Changing an antibody Fv against a NifU domain protein

The target is the NIF system FeS cluster assembly NifU C-terminal domain-containing protein from Sphingobium.

Target sequence: MDDAVLGVLRPLINGDGLDLEVRRFDPMSGTLNLRLFDGKDPCTVCRMSADLLAEIALPIARKVDPRVRRITIEDDRPEDGR

Starting Fv and first reference, numbered sequentially along each chain: VH: EVQLVESGGGLIQPGGSLRLSCVVSGFKYGFLFMSWIRQAPGKGLEWVSVIVGFRNTHYADSVKGRFTISRDSSQNTLYLQMNSLRAEDTAVYYCARNYLDDSAWGQGTLVTVSS VL: DIQMTQSPSPLSASVGDRVTITCQASQDIVLYLNWYQQKPGKAPKLLIHDTSNLQAGVPSRFSGSGSGTDFTFTISSLQPEDIATYYCQQQNVLAWTFGGGTKVEIK

Computed backbone of the complex, before any changes:
């Protein structure tokens, strides 16, 4: 599950120096919970919306794993003003 | 309702430069995928460029090396820097949110490249 | 870049006719093809995404089918408000290229 879905989602955000990992997947509800965090060389003057990412990521994830019905993101990035 | 408004078009000589702007308003979901798409007078649509997030950029072969897409998140503004302009770059330029089922377009700004 | 070949262009038909537009990709694009409607002086409007999925509010007379390299857009019964130019666009591989367009006119 996680390798295929992360494989299509990471290219959306790796260019901004961000990264994703799977926190959990509940097969009963179809909820995929992702952790969003700073990877290598994060953009310090730009901040991608985690809510926007969750909205866009869902249809992309469903193309490779239709069991995914909802995506939630835990945003572990430092707050602006770092 | 999302609104996109392009500006910065005009008449320019071959070899010149212009910077187009696209202001996004009516916050529904911001813009992860933002594109420039152009249409020469009486011709079809041509995809020009996309930015994914803030720094992940891609270009059509016809503009690669001459055009640069960028954005300013503090102003919700998308840019297209166009250098070394040619007559074949004459078109209406649209900014668009354009990926999968997500499609919102501006009304376009005209760029005319003529001696 | 992937070449998208669209036909016919132009197309004349009568109100009530079944209209069929085809789009052929130079490489396999799986199902990642969109159809747009553009009326004179307006920005394009997305009608169908991923081959066959109608956007909200799009009349059911519009449909799409196909896979791989060969795709079809159909208007089951042409209405006067359907006069427009129709474009396909692939979104499988960057650059997300458009077809050349099909102008639909009423006889």

Every structure and outcome here is a computed prediction that no experiment has confirmed.

Step 1. Heavy-chain Tyr29 rests on target Glu55, and heavy-chain Phe31 grazes target Leu52. Claim: the Y29F/F31W variant is a better binder than the reference. Agree or disagree? Result: Disagree; predicted binding is about equal, and the reference stays. Trp31 settles against target Leu52 and Ile56, while Phe29 leaves Glu55 and only brushes Leu52. The gain and loss may cancel.

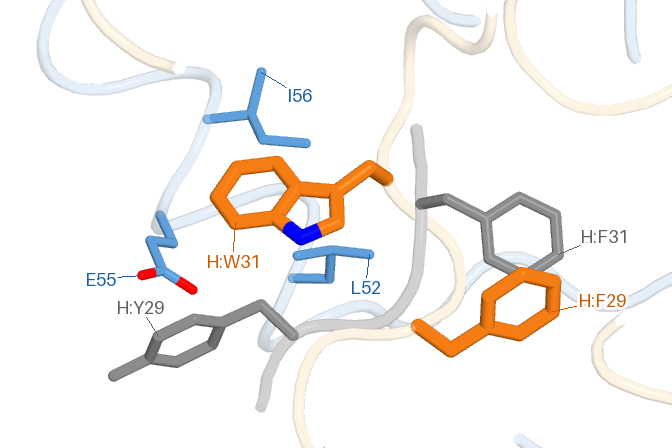
Heavy-chain Y29F/F31W beside target Leu52, Glu55 and Ile56, with old side chains gray, new ones orange and target residues blue. Throughout, dashed lines are the polar contacts of just the one model drawn; the description keeps to bonds found in a majority of the models.

Step 2. Heavy-chain Gly53 lightly touches target Asp16 and Met48. Is this binder improved by G53T? Result: It appears not; predicted binding worsens. Thr53 hydrogen-bonds to Asp16 and lies against Met48, but heavy-chain Arg55 loses its salt bridge to Asp16. A branched residue may distort a loop shape that glycine adopts easily, at a cost the new contacts do not repay.

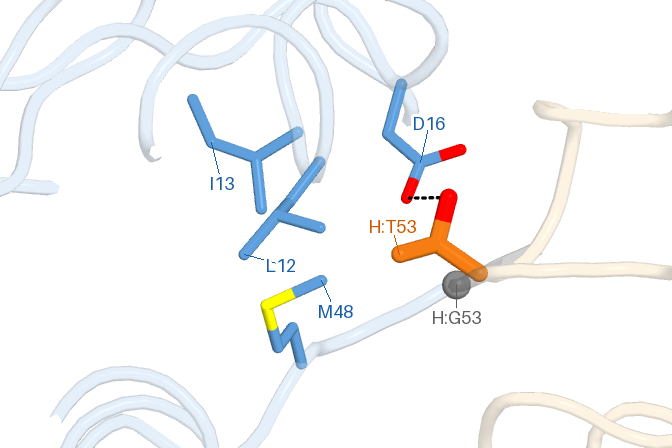
Heavy-chain G53T with target Leu12, Ile13, Asp16 and Met48.

Step 3. Light-chain Tyr32 leans on target Lys63. What does Y32F do to binding? Result: It enhances predicted binding and becomes the reference. Phe32 meets target Ile60 as well as Lys63, and light-chain Leu31 also reaches Lys63. Without its hydroxyl, the ring probably suits this nonpolar patch better. Farther off, heavy-chain Asn56 gains contact with target Gly15 and a backbone hydrogen bond to Asp16, while heavy-chain Arg55 gives up its Gly15 contacts and its Asp16 salt bridge. That bridge therefore seems dispensable.

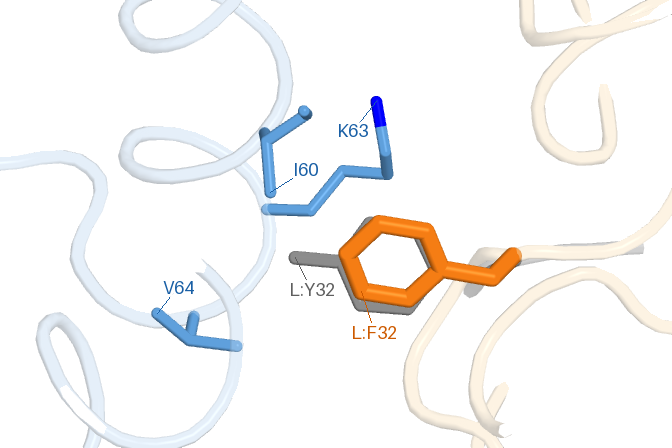
Light-chain Y32F with target Ile60, Lys63 and Val64, the old binder overlaid on the new pose.

Step 4. Heavy-chain Leu32 sits against target Ile56. Claim: the L32P variant binds better than the reference. Agree or disagree? Result: Disagree; it is predicted to bind far worse. Pro32 still meets Ile56, and heavy-chain Phe31 gains target Leu52 and Ile56. However, heavy-chain Asn56 loses its bond to target Asp16, and light-chain Leu31 leaves target Lys63. These shifts hardly explain so large a drop; proline may strain the CDR-H1 backbone.

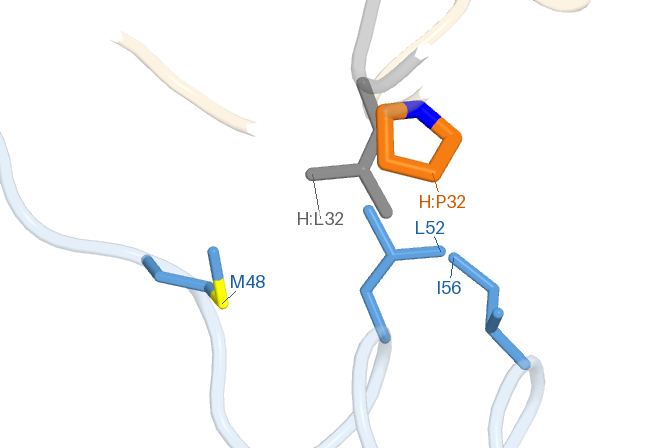
Heavy-chain L32P with target Met48, Leu52 and Ile56.

Step 5. Heavy-chain Asn56 hydrogen-bonds to the target backbone at Pro11 and Leu12 and also contacts Gly15 and Asp16. Heavy-chain Tyr99 rests on target Ile60. Is this binder improved by N56Y/Y99W? Result: It appears not; predicted binding is far worse. The complex cannot be modelled reliably. Tyrosine may be too bulky for asparagine's place along the target backbone, though either change could be responsible.

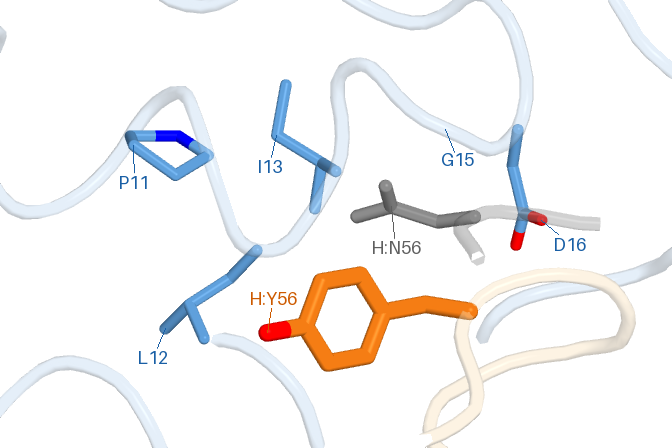
Heavy-chain N56Y with target Pro11, Leu12, Gly15 and Asp16.

Step 6. Heavy-chain Leu100 contacts target Ile60, and light-chain Asn92 grazes target Val8. What does L100V/N92D do to binding? Result: It impairs predicted binding. Val100 meets target Pro59 instead, Asp92 has no lasting contact, and other losses include light-chain Phe32's contact with Ile60. Poorer coverage of Ile60 is a plausible cause, but the added charge may also matter.

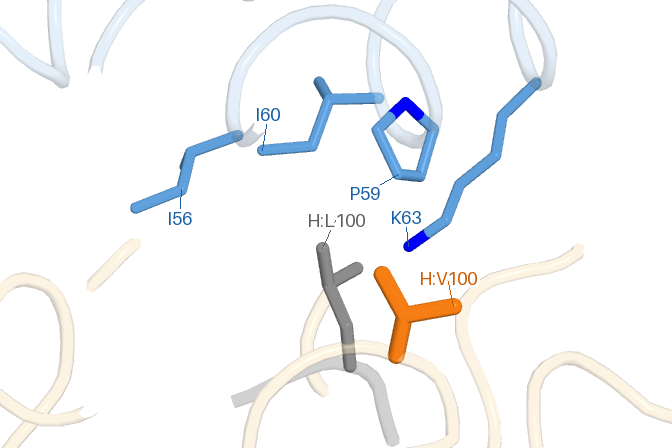
Heavy-chain L100V with target Ile56, Pro59, Ile60 and Lys63.

Step 7. Light-chain Asp50 forms a salt bridge with target Lys63. Claim: the D50Y variant is a better binder than the reference. Agree or disagree? Result: Disagree; computed binding is far worse. Tyr50 finds no stable partner on the target, and light-chain Leu31 also loses Lys63. A neutral ring cannot balance the lysine's positive charge, which likely accounts for much of the loss.

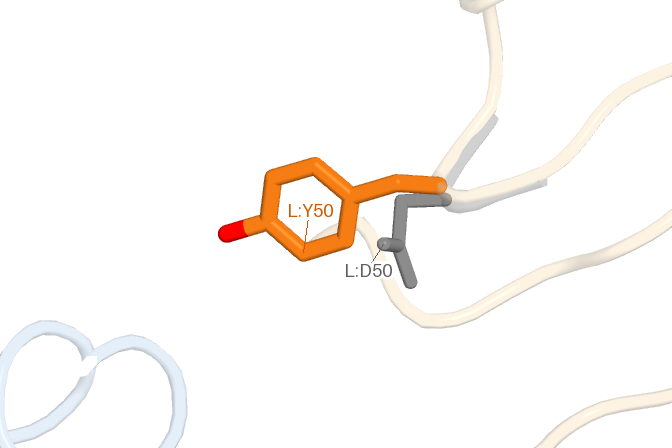
Light-chain D50Y, the old binder overlaid on the new pose, with no target residues drawn.

Step 8. Heavy-chain Phe54 nestles among target Asp16, Cys46, Arg47 and Met48, while light-chain Phe32 covers target Ile60 and Lys63. Is this binder improved by F54V/F32W? Result: It appears not; predicted binding falls sharply. No trustworthy arrangement of the complex emerges. Valine may be too small to span the target's loops, or tryptophan too large beside its helix; this pairing cannot tell us which.

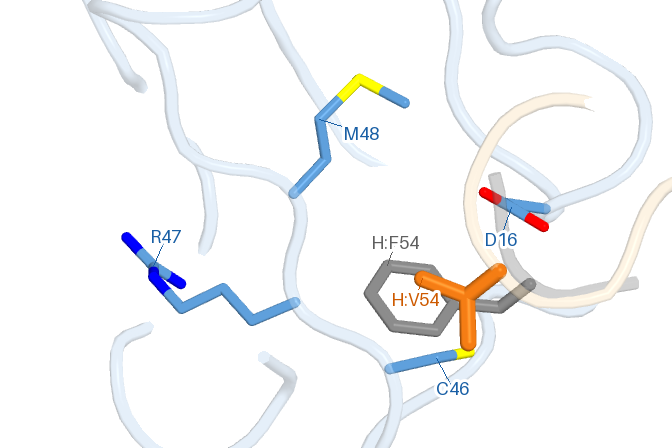
Heavy-chain F54V with target Asp16, Cys46, Arg47 and Met48.

Step 9. Return to heavy-chain Leu100, against target Ile60. What does L100S alone do to binding? Result: It impairs modelled binding. Ser100 only brushes target Lys63, and heavy-chain Asn56 loses its backbone bond to target Asp16. Serine is probably too short to engage this helix well.

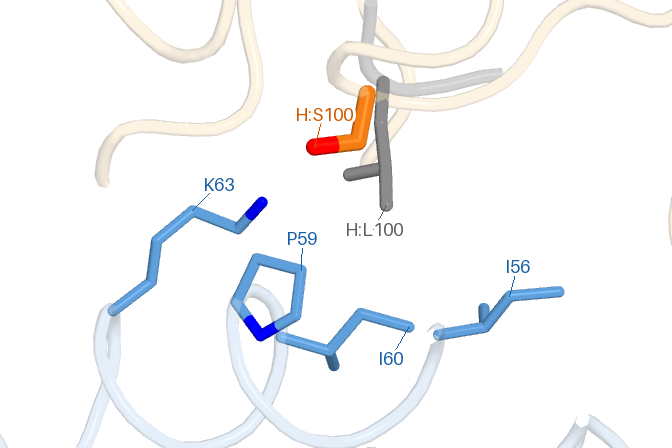
Heavy-chain L100S with target Ile56, Pro59, Ile60 and Lys63.

Step 10. Heavy-chain Arg55 hydrogen-bonds to the target backbone at Asp16 and Asp41 and lies along Cys43. Light-chain Leu94 touches target Pro11. Claim: the R55Y/L94I variant binds better than the reference. Agree or disagree? Result: Disagree; it is expected to bind far worse. Its placement is too uncertain to assign contacts. Losing arginine's long reach and hydrogen-bond donors seems the likelier cause, although neither change is tested alone.

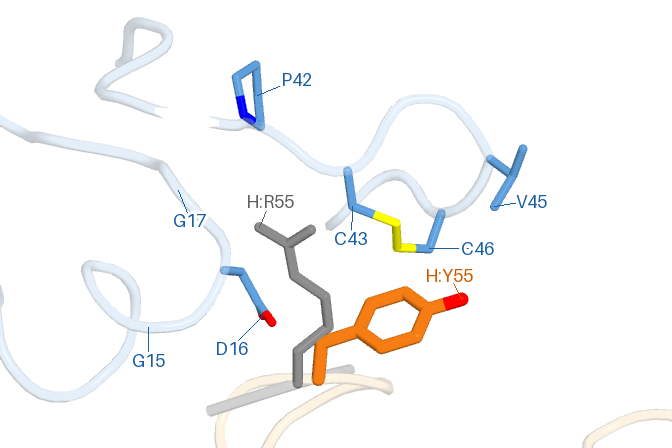
Heavy-chain R55Y overlaid on the earlier pose, with target Asp16, Pro42, Cys43 and Cys46.

Step 11. Heavy-chain Leu32 and Tyr99 touch target Ile56 and Ile60 respectively, heavy-chain Arg55 links target Asp16 and Asp41, and light-chain Asp50 pairs with target Lys63. Is this binder improved by heavy-chain L32I/R55Y/Y99V with light-chain D50N? Result: It appears not; predicted binding worsens greatly. The Fv has no dependable position on the target. Disturbing loop and helix contacts together may leave too little support, and no single change can be blamed.

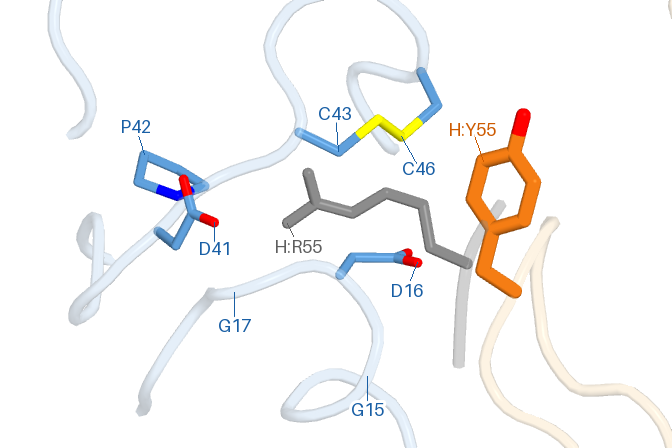
Heavy-chain R55Y with target Gly15, Asp16, Asp41 and Cys43.

Step 12. Heavy-chain Val52 rests on target Leu12, and light-chain Asn92 just reaches target Val8. What does V52I/N92L do to binding? Result: It enhances predicted binding, and both changes enter the reference. Ile52 still rests on Leu12, and Leu92 still only grazes Val8, so the contacts do not explain the gain. Extra hydrocarbon beside these nonpolar residues may help at either position.

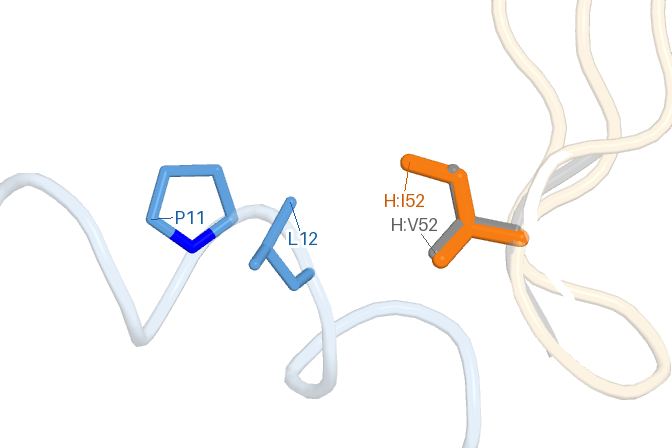
Heavy-chain V52I with target Pro11 and Leu12.

Step 13. Heavy-chain Leu100 still contacts target Ile60, and light-chain Asp50 keeps its salt bridge to target Lys63. Claim: the L100S/D50Q variant is a better binder than the reference. Agree or disagree? Result: Disagree; predicted binding is far worse. No reliable complex forms in the prediction. Serine was already unfavorable alone, and removing the charge opposite Lys63 probably compounds the loss.

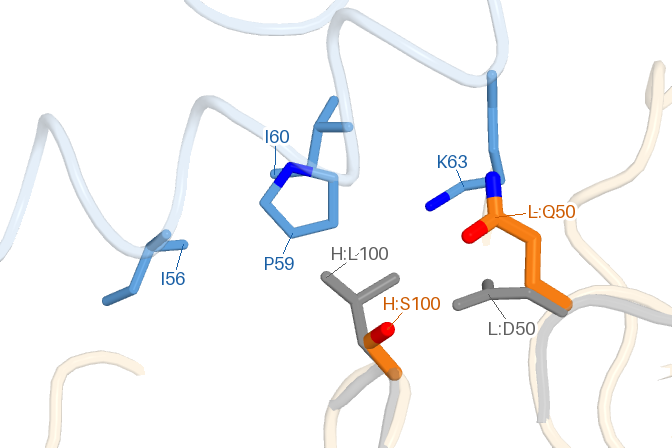
Heavy-chain L100S and light-chain D50Q overlaid on the earlier pose, with target Ile56, Pro59, Ile60 and Lys63.

Step 14. Heavy-chain Tyr99 lies against target Ile60. Is this binder improved by Y99N? Result: It appears not; computed binding drops steeply. Asn99 merely skims target Ile56, and heavy-chain Asn56 loses its contacts with target Leu12, Gly15 and Asp16. A small polar side chain probably leaves this hydrophobic surface poorly covered, loosening the fit elsewhere too.

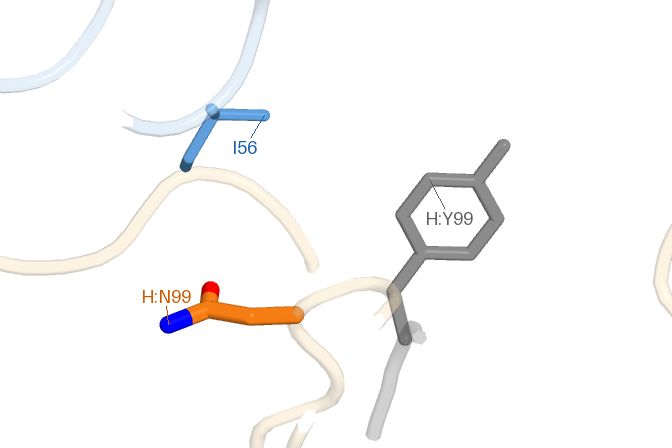
Heavy-chain Y99N with target Ile56, the old binder overlaid on the new pose.

Step 15. Heavy-chain Asn56 bonds to the target backbone at Pro11 and Leu12, and heavy-chain Tyr99 covers target Ile60. Light-chain Val30 grazes target Lys63, the partner of light-chain Asp50. What does heavy-chain N56K/Y99K with light-chain V30A/D50G do to binding? Result: It severely impairs predicted binding. The Fv shifts. Lys56 hydrogen-bonds to target Pro11 and Asn14, and Lys99 forms a salt bridge with target Glu55 and touches Ile56. But Ala30 has no lasting contact, Gly50 scarcely reaches Lys63, and light-chain Phe32 leaves target Ile60 and Val64. The new polar bonds apparently cannot replace the lost packing and charge pair.

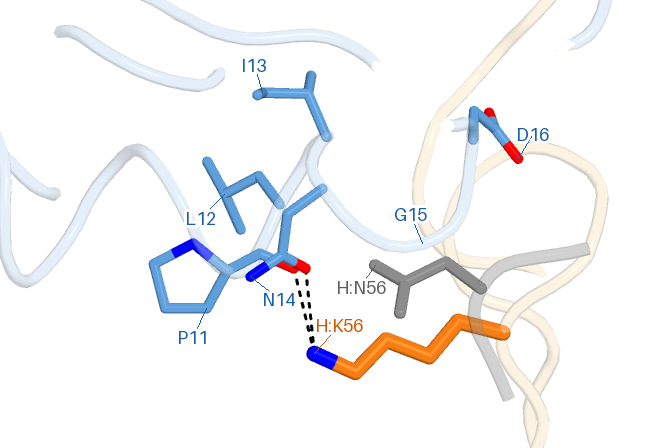
Heavy-chain N56K with target Pro11, Leu12, Asn14, Gly15 and Asp16.

Step 16. Heavy-chain Phe31 has no stable target contact, heavy-chain Leu32 touches target Leu52 and Ile56, and heavy-chain Tyr99 and Leu100 both meet target Ile60. Claim: the F31G/L32F/Y99F/L100Q variant binds better than the reference. Agree or disagree? Result: Agree; it is predicted to bind better and becomes the reference. Heavy-chain Phe32 meets target Met48 and Ile56, and Phe99 spreads across target Ile56, Pro59 and Ile60. Gln100 rests on Pro59 and hydrogen-bonds to target Lys63. Gly31 remains without a partner, and heavy-chain Asn56 loses its bond to target Asp16. Broader aromatic packing and glutamine's reach may both help, but no change can be credited alone.

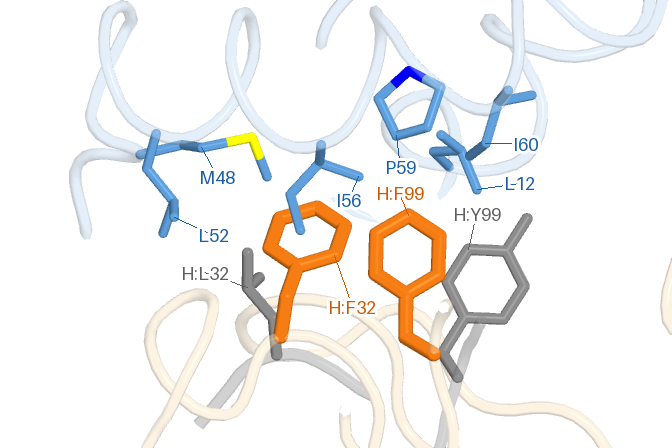
Heavy-chain L32F/Y99F with target Leu12, Met48, Leu52, Ile56, Pro59 and Ile60.

The best design is the one from step 16, predicted to bind far better than the start. It carries heavy-chain F31G/L32F/V52I/Y99F/L100Q and light-chain Y32F/N92L, and its interface is modelled with confidence.

Final sequence: VH: EVQLVESGGGLIQPGGSLRLSCVVSGFKYGGFFMSWIRQAPGKGLEWVSVIIGFRNTHYADSVKGRFTISRDSSQNTLYLQMNSLRAEDTAVYYCARNFQDDSAWGQGTLVTVSS VL: DIQMTQSPSPLSASVGDRVTITCQASQDIVLFLNWYQQKPGKAPKLLIHDTSNLQAGVPSRFSGSGSGTDFTFTISSLQPEDIATYYCQQQLVLAWTFGGGTKVEIK

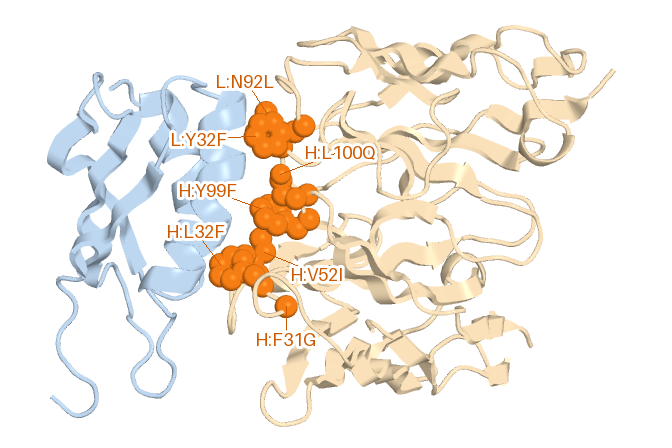
The whole final complex, with the target pale blue, the binder pale orange and side chains that differ from the start as orange spheres.

So what does this target want from a binder? On its helices, the predictions favor nonpolar coverage of Leu12, Ile56, Pro59, Ile60 and Val64. Phenylalanines at heavy-chain 32, 33 and 99 and light-chain 32 supply it, along with heavy-chain Ile52. For target Lys63 they favor a negative partner, light-chain Asp50, and nearby at heavy-chain 100 a side chain with the reach of leucine or glutamine.

At the target's loops, the predictions favor keeping heavy-chain Gly53, the ring of Phe54, and the hydrogen-bonding side chains of Arg55 and Asn56, although the last three were only changed in combinations. They disfavor proline at heavy-chain 32, small polar residues at heavy-chain 99 or 100, and loss of the acid at light-chain 50. They also give no support to adding a hydrogen bond or salt bridge at the expense of the surrounding fit.